The surface this nanobody covers on YoeB, an endoribonuclease from Actinomycetota, spans several strands, their neighboring loops and part of a helix. Leucines, valines and a tyrosine lie there among acidic and basic side chains.

Target sequence: MRLDYADRELERKCTDERYMQRKLGAQVAKALKLRITELRYATEMADLLAGTGRWEELSGDLSGKWSARLTANWRLVVRPGEGEAHAVIVVEIVDYHRR

Starting binder sequence: EVQLVESGGGLVQPGGSLRLSCAASGFTFSNHEMYWVRQAPGKGLEWVSEISPQGGSTKYADSVEGRFTISRDNAKNTLYLQMNSLRPEDTAVYYCAKLPFPRSGGGTINYSRGQGTLVTVSS

Structure prediction before any mutation:
Amino acid sequence: MRLDYADRELERKCTDERYMQRKLGAQVAKALKLRITELRYATEMADLLAGTGRWEELSGDLSGKWSARLTANWRLVVRPGEGEAHAVIVVEIVDYHRR
Amino acid sequence: EVQLVESGGGLVQPGGSLRLSCAASGFTFSNHEMYWVRQAPGKGLEWVSEISPQGGSTKYADSVEGRFTISRDNAKNTLYLQMNSLRPEDTAVYYCAKLPFPRSGGGTINYSRGQGTLVTVSS
């Protein structure tokens, strides 16, 4: 699928190797690159469920979002592109601390 | 520890305007996509609007597009909804929200949202 980004900051985190590692650390950056590769080669969102990325479709109340685990607490969140087949938009890269 | 506190609701006549605010704390606000959702009496939750972490992209439900404007101030950890040309069908409790994620060591978590602020549009 073609990747788009909701913000320039997200684009830099996903496309600039040095920036990615500086902002996310080496371990999260390695996982992020794997998830980005899966997005690029998938034909549709459902193809992501066949991979090892722990992709899941999020709640129906905020439907249209998909999430992958980068590490224990880090998540990548995307949505399908509006009106365009085979496009996906990166909307979040966040650290969710456990209790 | 995550807190979302909505304010700015009230009673307004059709055609009027209100500005809602949501004060956020307990998480890195500038890294999260934020949402406004609403619940009309006796109805389920309805997605109203969303804004990207840095404000580069916004989206609206068809029913509010052109009348409502979502914005954020990341320096103040605050989300806004400017509501113009209000209609009786906009009457609802409005909630500020962020995405619900499963967490390590726990099951599925519910949406993180505040207590809501009531907007009543009536003559």

Residues are numbered sequentially along each chain, without an antibody numbering scheme, and every mutation is in the binder's three binding loops, CDR1 to CDR3. Each structure and each effect on binding is a computer prediction, not a measurement.

Problem: Binder P100, in CDR3, has no steady contact with the target. With P100E, is predicted binding tightened or loosened?

Solution: Tightened, by the look of it, and P100E is carried forward. E100 finds no steady partner either, though binder S57 gains a hydrogen bond to target R79. Replacing a rigid proline may let the loop settle differently, but the contacts offer no direct explanation.

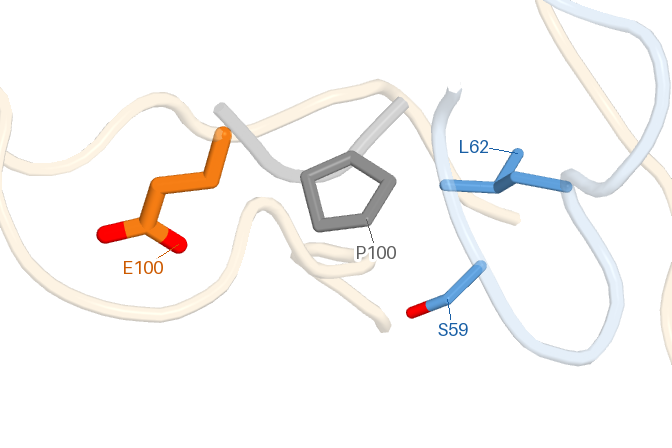
P100E near target S59 and L62, with the old side chain gray, the new one orange and target residues blue. Dashes in these pictures mark polar contacts in a single prediction; only those that persist from model to model count as bonds in the text.

Problem: Binder Y111, in CDR3, rests against target D61 and L62. Would Y111T hurt how this binder sticks?

Solution: No, likely no real effect in the model, and Y111 stays. Threonine still reaches target L62, suggesting that the ring and its contact with D61 add little.

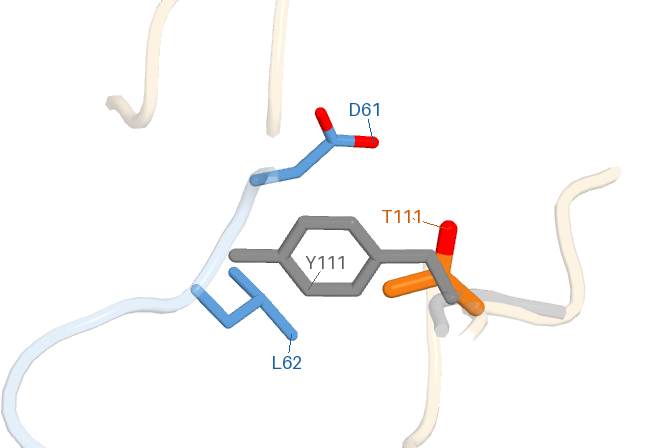
Y111T beside target D61 and L62.

Problem: Binder T28, in CDR1, hydrogen-bonds to target R98. True or false: relative to the best design so far, T28Q would favor binding.

Solution: False; predicted binding is about the same, so T28 remains. Glutamine makes no lasting contact. The lost bond is probably worth little, as often happens when water can replace a polar partner.

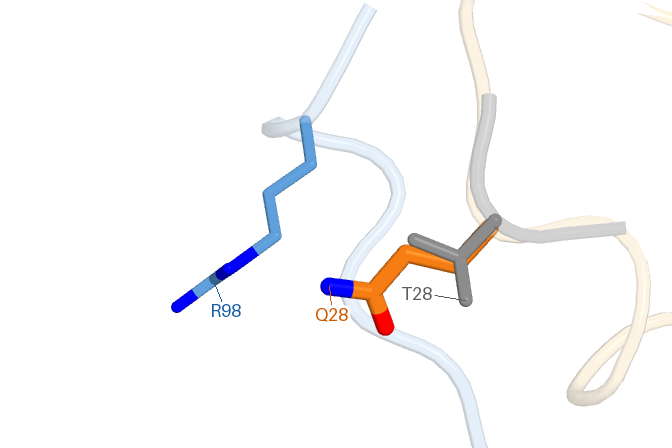
T28Q beside target R98.

Problem: Binder E50, in CDR2, forms salt bridges with target K65 and R79. With E50Y, is binding tightened or loosened?

Solution: Loosened greatly, by the prediction, and the mutant is dropped. It cannot be placed reliably on the target. A bulky, neutral ring is presumably a poor substitute for a carboxylate facing positive charges.

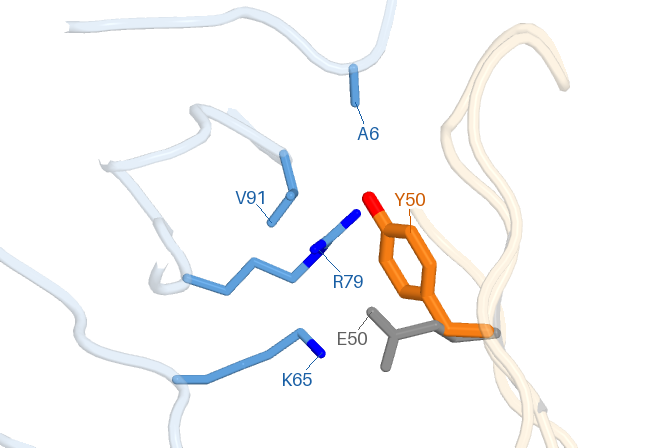
E50Y laid onto the earlier design's pose, with target A6, K65, R79 and V91.

Problem: Binder S57, in CDR2, touches target A6 and hydrogen-bonds to R79, while binder F101, in CDR3, lies against target S67, R75, V77 and Y96. Would S57F/F101L hurt binding?

Solution: Yes, it's predicted to hurt, and neither mutation is kept. F57 leans on target A6 and R79 without the hydrogen bond. L101 meets target L58, R75 and Y96 but misses S67 and V77. Leucine may fill this patch less well than a flat ring, though either mutation could be responsible.

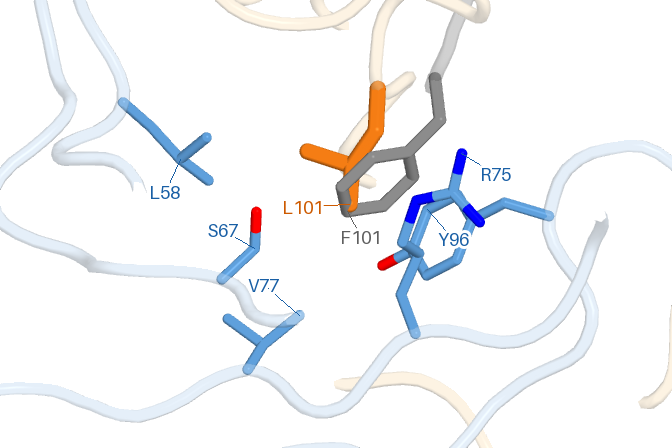
F101L among target L58, S67, R75, V77 and Y96.

Problem: Binder F27, in CDR1, has no steady target contact, and binder G105, in CDR3, only grazes target R69. True or false: F27Y/G105F would favor binding.

Solution: False; binding is expected to be essentially unaffected, and the pair is set aside. Y27 remains unengaged, while F105 lies on target R54 and E56. A hydrophobic ring may gain little against these charged side chains.

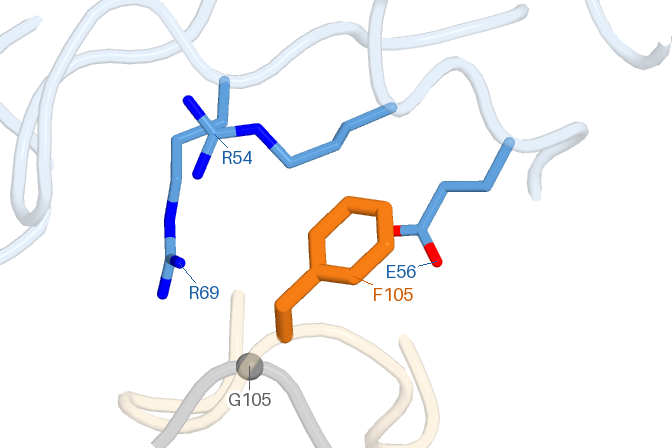
G105F with target R54, E56 and R69.

Problem: Binder E33, in CDR1, makes a salt bridge with target K65, touches V91 and has a backbone hydrogen bond to E92. Does E33K tighten or loosen binding?

Solution: It loosens predicted binding sharply and is rejected. No dependable bound arrangement emerges. Reversing the charge probably sets the new lysine against target K65, turning attraction into repulsion.

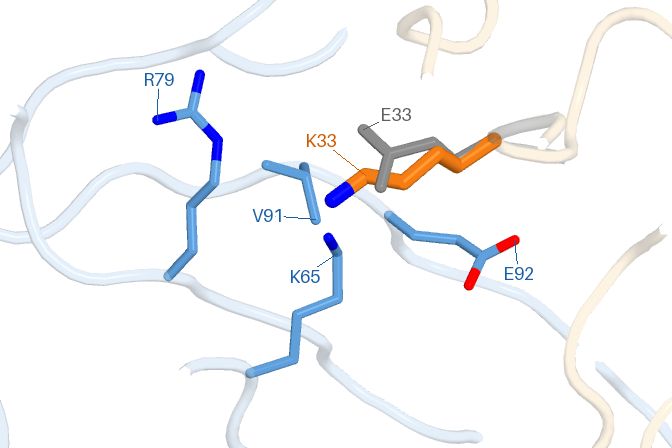
E33K laid onto the earlier design's pose, with target K65, R79, V91 and E92.

Problem: Binder E33 thus still contacts target K65, V91 and E92, while binder T108, in CDR3, brushes target S59. Would E33V/T108K hurt how the binder sticks?

Solution: No, it's predicted to help, actually, and this becomes the best design so far. V33 gives up the salt bridge but nestles against target V91 and E92, keeping the backbone hydrogen bond. K108 still only brushes target S59. Compact hydrophobic packing plausibly repays the lost charge pair, but the mutations arrive together, so neither can take the credit alone.

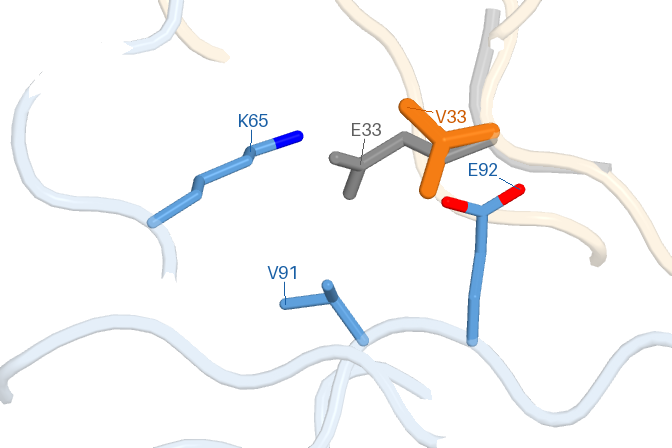
E33V with target K65, V91 and E92.

Problem: Binder I109, in CDR3, sits against target L58. True or false: relative to the best design so far, I109G would favor binding.

Solution: True, as computed, and I109G joins P100E/E33V/T108K. Glycine merely skims target E56, L58 and L62, but binder L99 now reaches target L58. Binder H32 and Y35 also gain contact with target Y96 and K65, respectively. Removing a branched side chain may give the loop room and flexibility to seat its neighbors better.

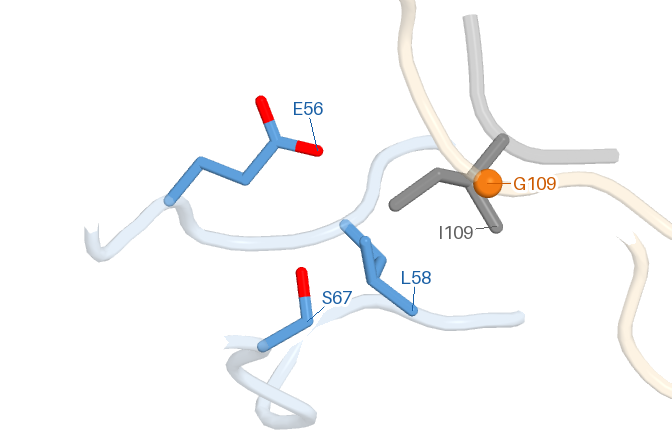
I109G near target E56, L58 and S67.

Problem: Binder S52, in CDR2, touches target A6 and hydrogen-bonds to D7. With S52R, is binding tightened or loosened?

Solution: Loosened a great deal in the model, so S52 stays. Arginine keeps the contact with target A6, forms a salt bridge with D7 and bonds to the backbone of V91. However, binder Q54 loses its backbone bond to target D7, and binder V33 and Y35 lose target V91 and K65, respectively. The long side chain seems to make its contacts at its neighbors' expense.

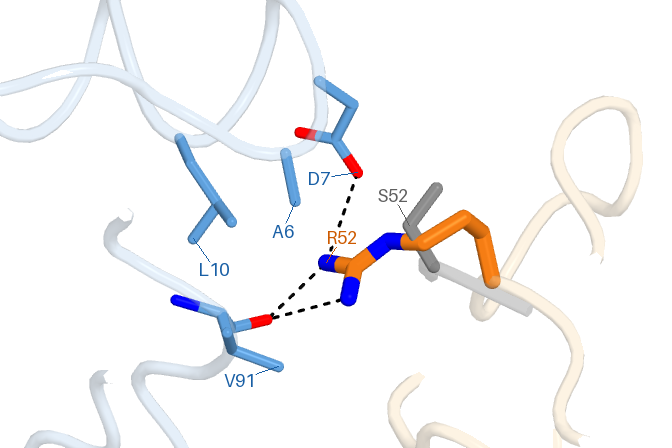
S52R among target A6, D7, L10 and V91.

Problem: Binder Q54, in CDR2, lies against target D7 and makes a backbone hydrogen bond to it, while binder N110, in CDR3, hardly reaches target L62. Would Q54N/N110Y hurt binding?

Solution: Yes, it's predicted to hurt badly, and both mutations are discarded. The new residues keep the old contacts, but binder G56 loses its backbone bond to target D7. The CDR2 turn may be disturbed, although the contacts neither explain so large a drop nor single out one mutation.

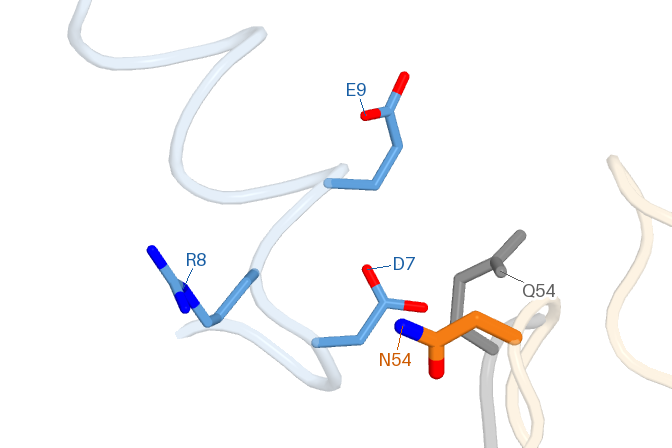
Q54N beside target D7, R8 and E9.

Problem: Binder S104, in CDR3, hydrogen-bonds to the backbone of target A72 and uses its own backbone to bond to target N73. True or false: S104W would favor binding.

Solution: False; computed binding hardly changes, and S104 is retained. Tryptophan holds no steady contact, which suggests that the serine's bonds contribute little.

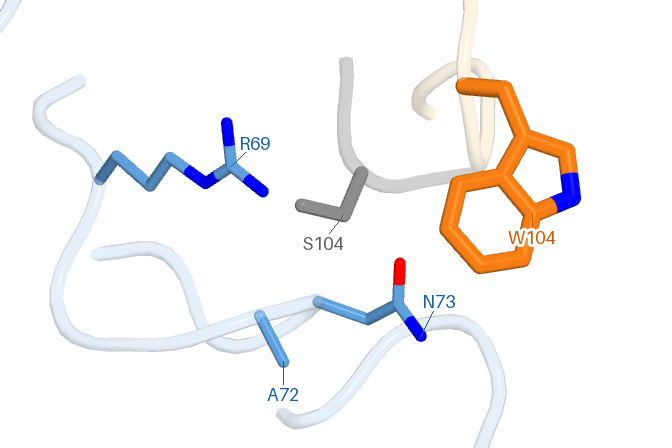
S104W near target R69, A72 and N73.

Problem: Binder P102, in CDR3, makes only glancing contact with target N73, R75 and H97. With P102T, is predicted binding tightened or loosened?

Solution: Loosened, by the look of it, so proline stays. T102 gains a backbone hydrogen bond to target R75, but binder F101 and R103 lose theirs to target H97, and R103 stops resting on it. Proline's rigidity probably holds these neighbors in position.

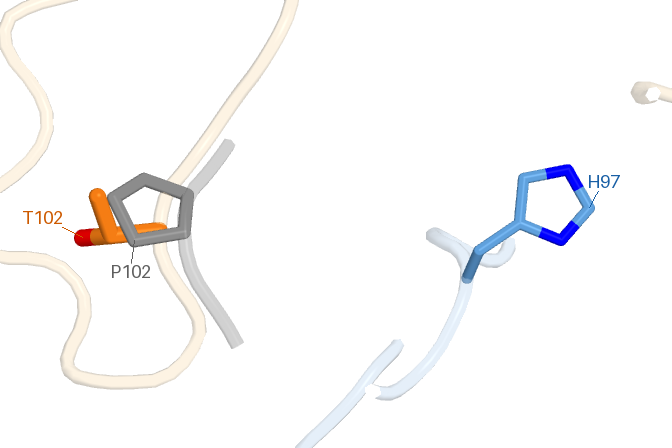
P102T beside target H97.

Problem: Binder V33 fits against target V91 and E92, with a backbone hydrogen bond to the latter. Would V33H hurt how the binder sticks?

Solution: Yes, it's expected to hurt, and valine is kept. Histidine preserves that bond, touches target V91 and bonds to its backbone, but no longer packs against E92. The larger, polar ring apparently fits less snugly.

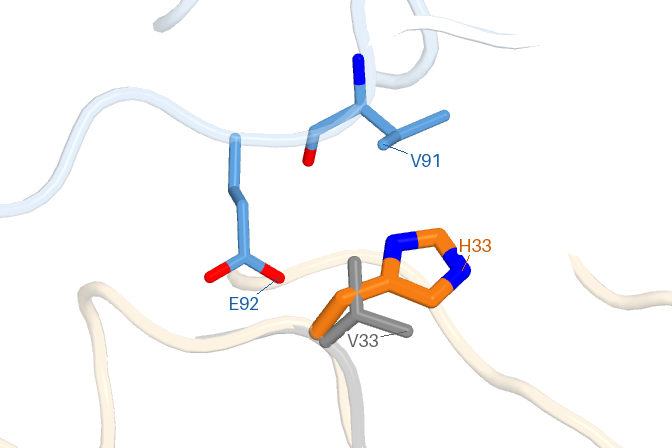
V33H with target V91 and E92.

Problem: Binder K108 lightly touches target E56 and E57. True or false: relative to the best design so far, K108R would favor binding.

Solution: False; modelled binding stays about level, and lysine remains. Arginine just grazes target E56. With the charge conserved and so little contact, the two are probably interchangeable.

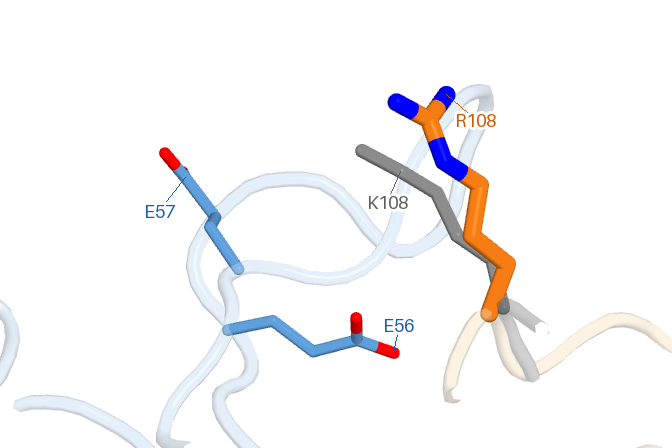
K108R near target E56 and E57.

Problem: Binder Y35, in CDR1, presses against target L62 and K65. Does Y35I tighten or loosen binding?

Solution: It loosens predicted binding severely and is not adopted. Isoleucine has no stable contact, and the binder shifts on the target. Binder G56 and F101 lose their backbone bonds to target D7 and H97, respectively, and binder L99 leaves target L62. Tyrosine's reach and broad face appear to steady the whole interface.

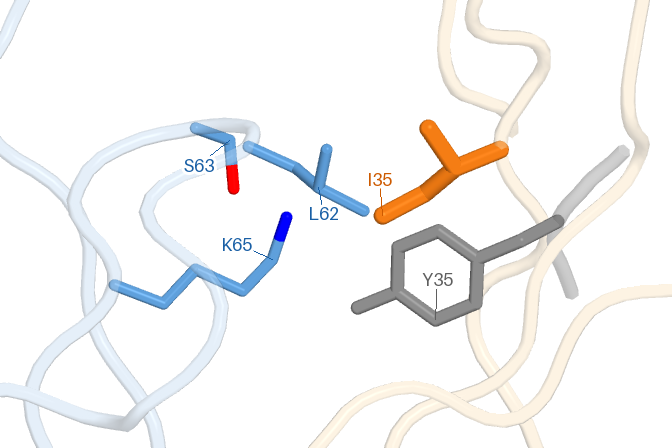
Y35I with target L62, S63 and K65.

Problem: In the best design so far, binder E50 forms a salt bridge with target K65. Would E50A hurt binding?

Solution: Yes, it's predicted to hurt greatly, so E50 stays. As with tyrosine, the model finds no convincing placement. Since small and large neutral replacements both fare badly, the missing negative charge is the likely cause.

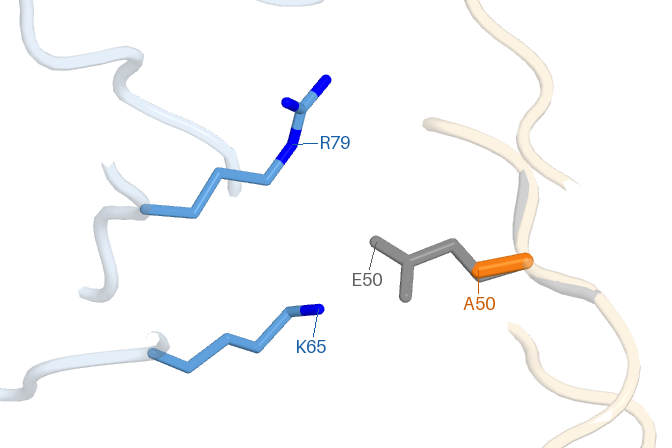
E50A laid onto the earlier design's pose, with target K65 and R79.

Problem: Binder V33 contacts target V91 and E92, and binder Q54 contacts target D7. True or false: V33M/Q54S would favor binding.

Solution: False; it would disfavor binding, by the prediction, and is left behind. M33 keeps target V91 and the backbone bond to E92 but loses its packing against E92. S54 adds a hydrogen bond to target D7, and binder E50 regains its salt bridge with target R79, yet binder G56 loses its bond to target D7. A poorer fit at either mutated position could outweigh the gains.

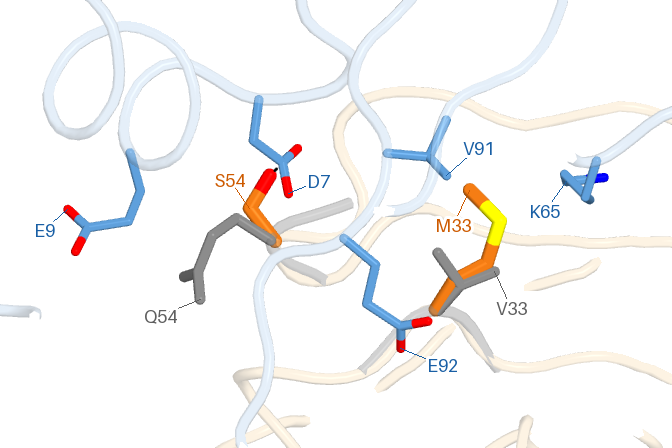
V33M/Q54S with target D7, E9, K65, V91 and E92.

The best design overall carries E33V/P100E/T108K/I109G. It is predicted to bind far better than the starting design, with a confidently modelled interface.

Final binder sequence: EVQLVESGGGLVQPGGSLRLSCAASGFTFSNHVMYWVRQAPGKGLEWVSEISPQGGSTKYADSVEGRFTISRDNAKNTLYLQMNSLRPEDTAVYYCAKLEFPRSGGGKGNYSRGQGTLVTVSS

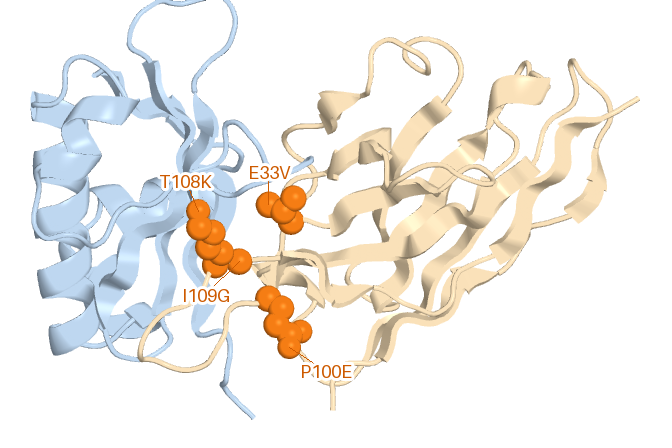
The whole final complex, with the target pale blue, the binder pale orange and side chains that differ from the start as orange spheres.

What does this target want from a binder? The predictions favor an acid at binder position 50 facing target K65, and a tyrosine at binder position 35 lying across target L62 and K65. Against target V91 and E92, they favor designs with compact valine at binder position 33 over those with histidine, methionine or especially lysine. Around target A6 and D7, they prefer a small hydrogen-bonding side chain at binder position 52, with the backbone bonds of binder Q54 and G56 intact.

In CDR3, the favored design lays hydrophobic L99 and aromatic F101 over target L58, L62, V77 and Y96, apparently supported by binder E100, P102 and G109. Binder positions 27, 28, 104, 105, 108 and 111 tolerate the replacements tried. Above all, the predictions argue against removing the binder's charge at 50, shrinking its ring at 35, or adding long, positive side chains at 33 or 52.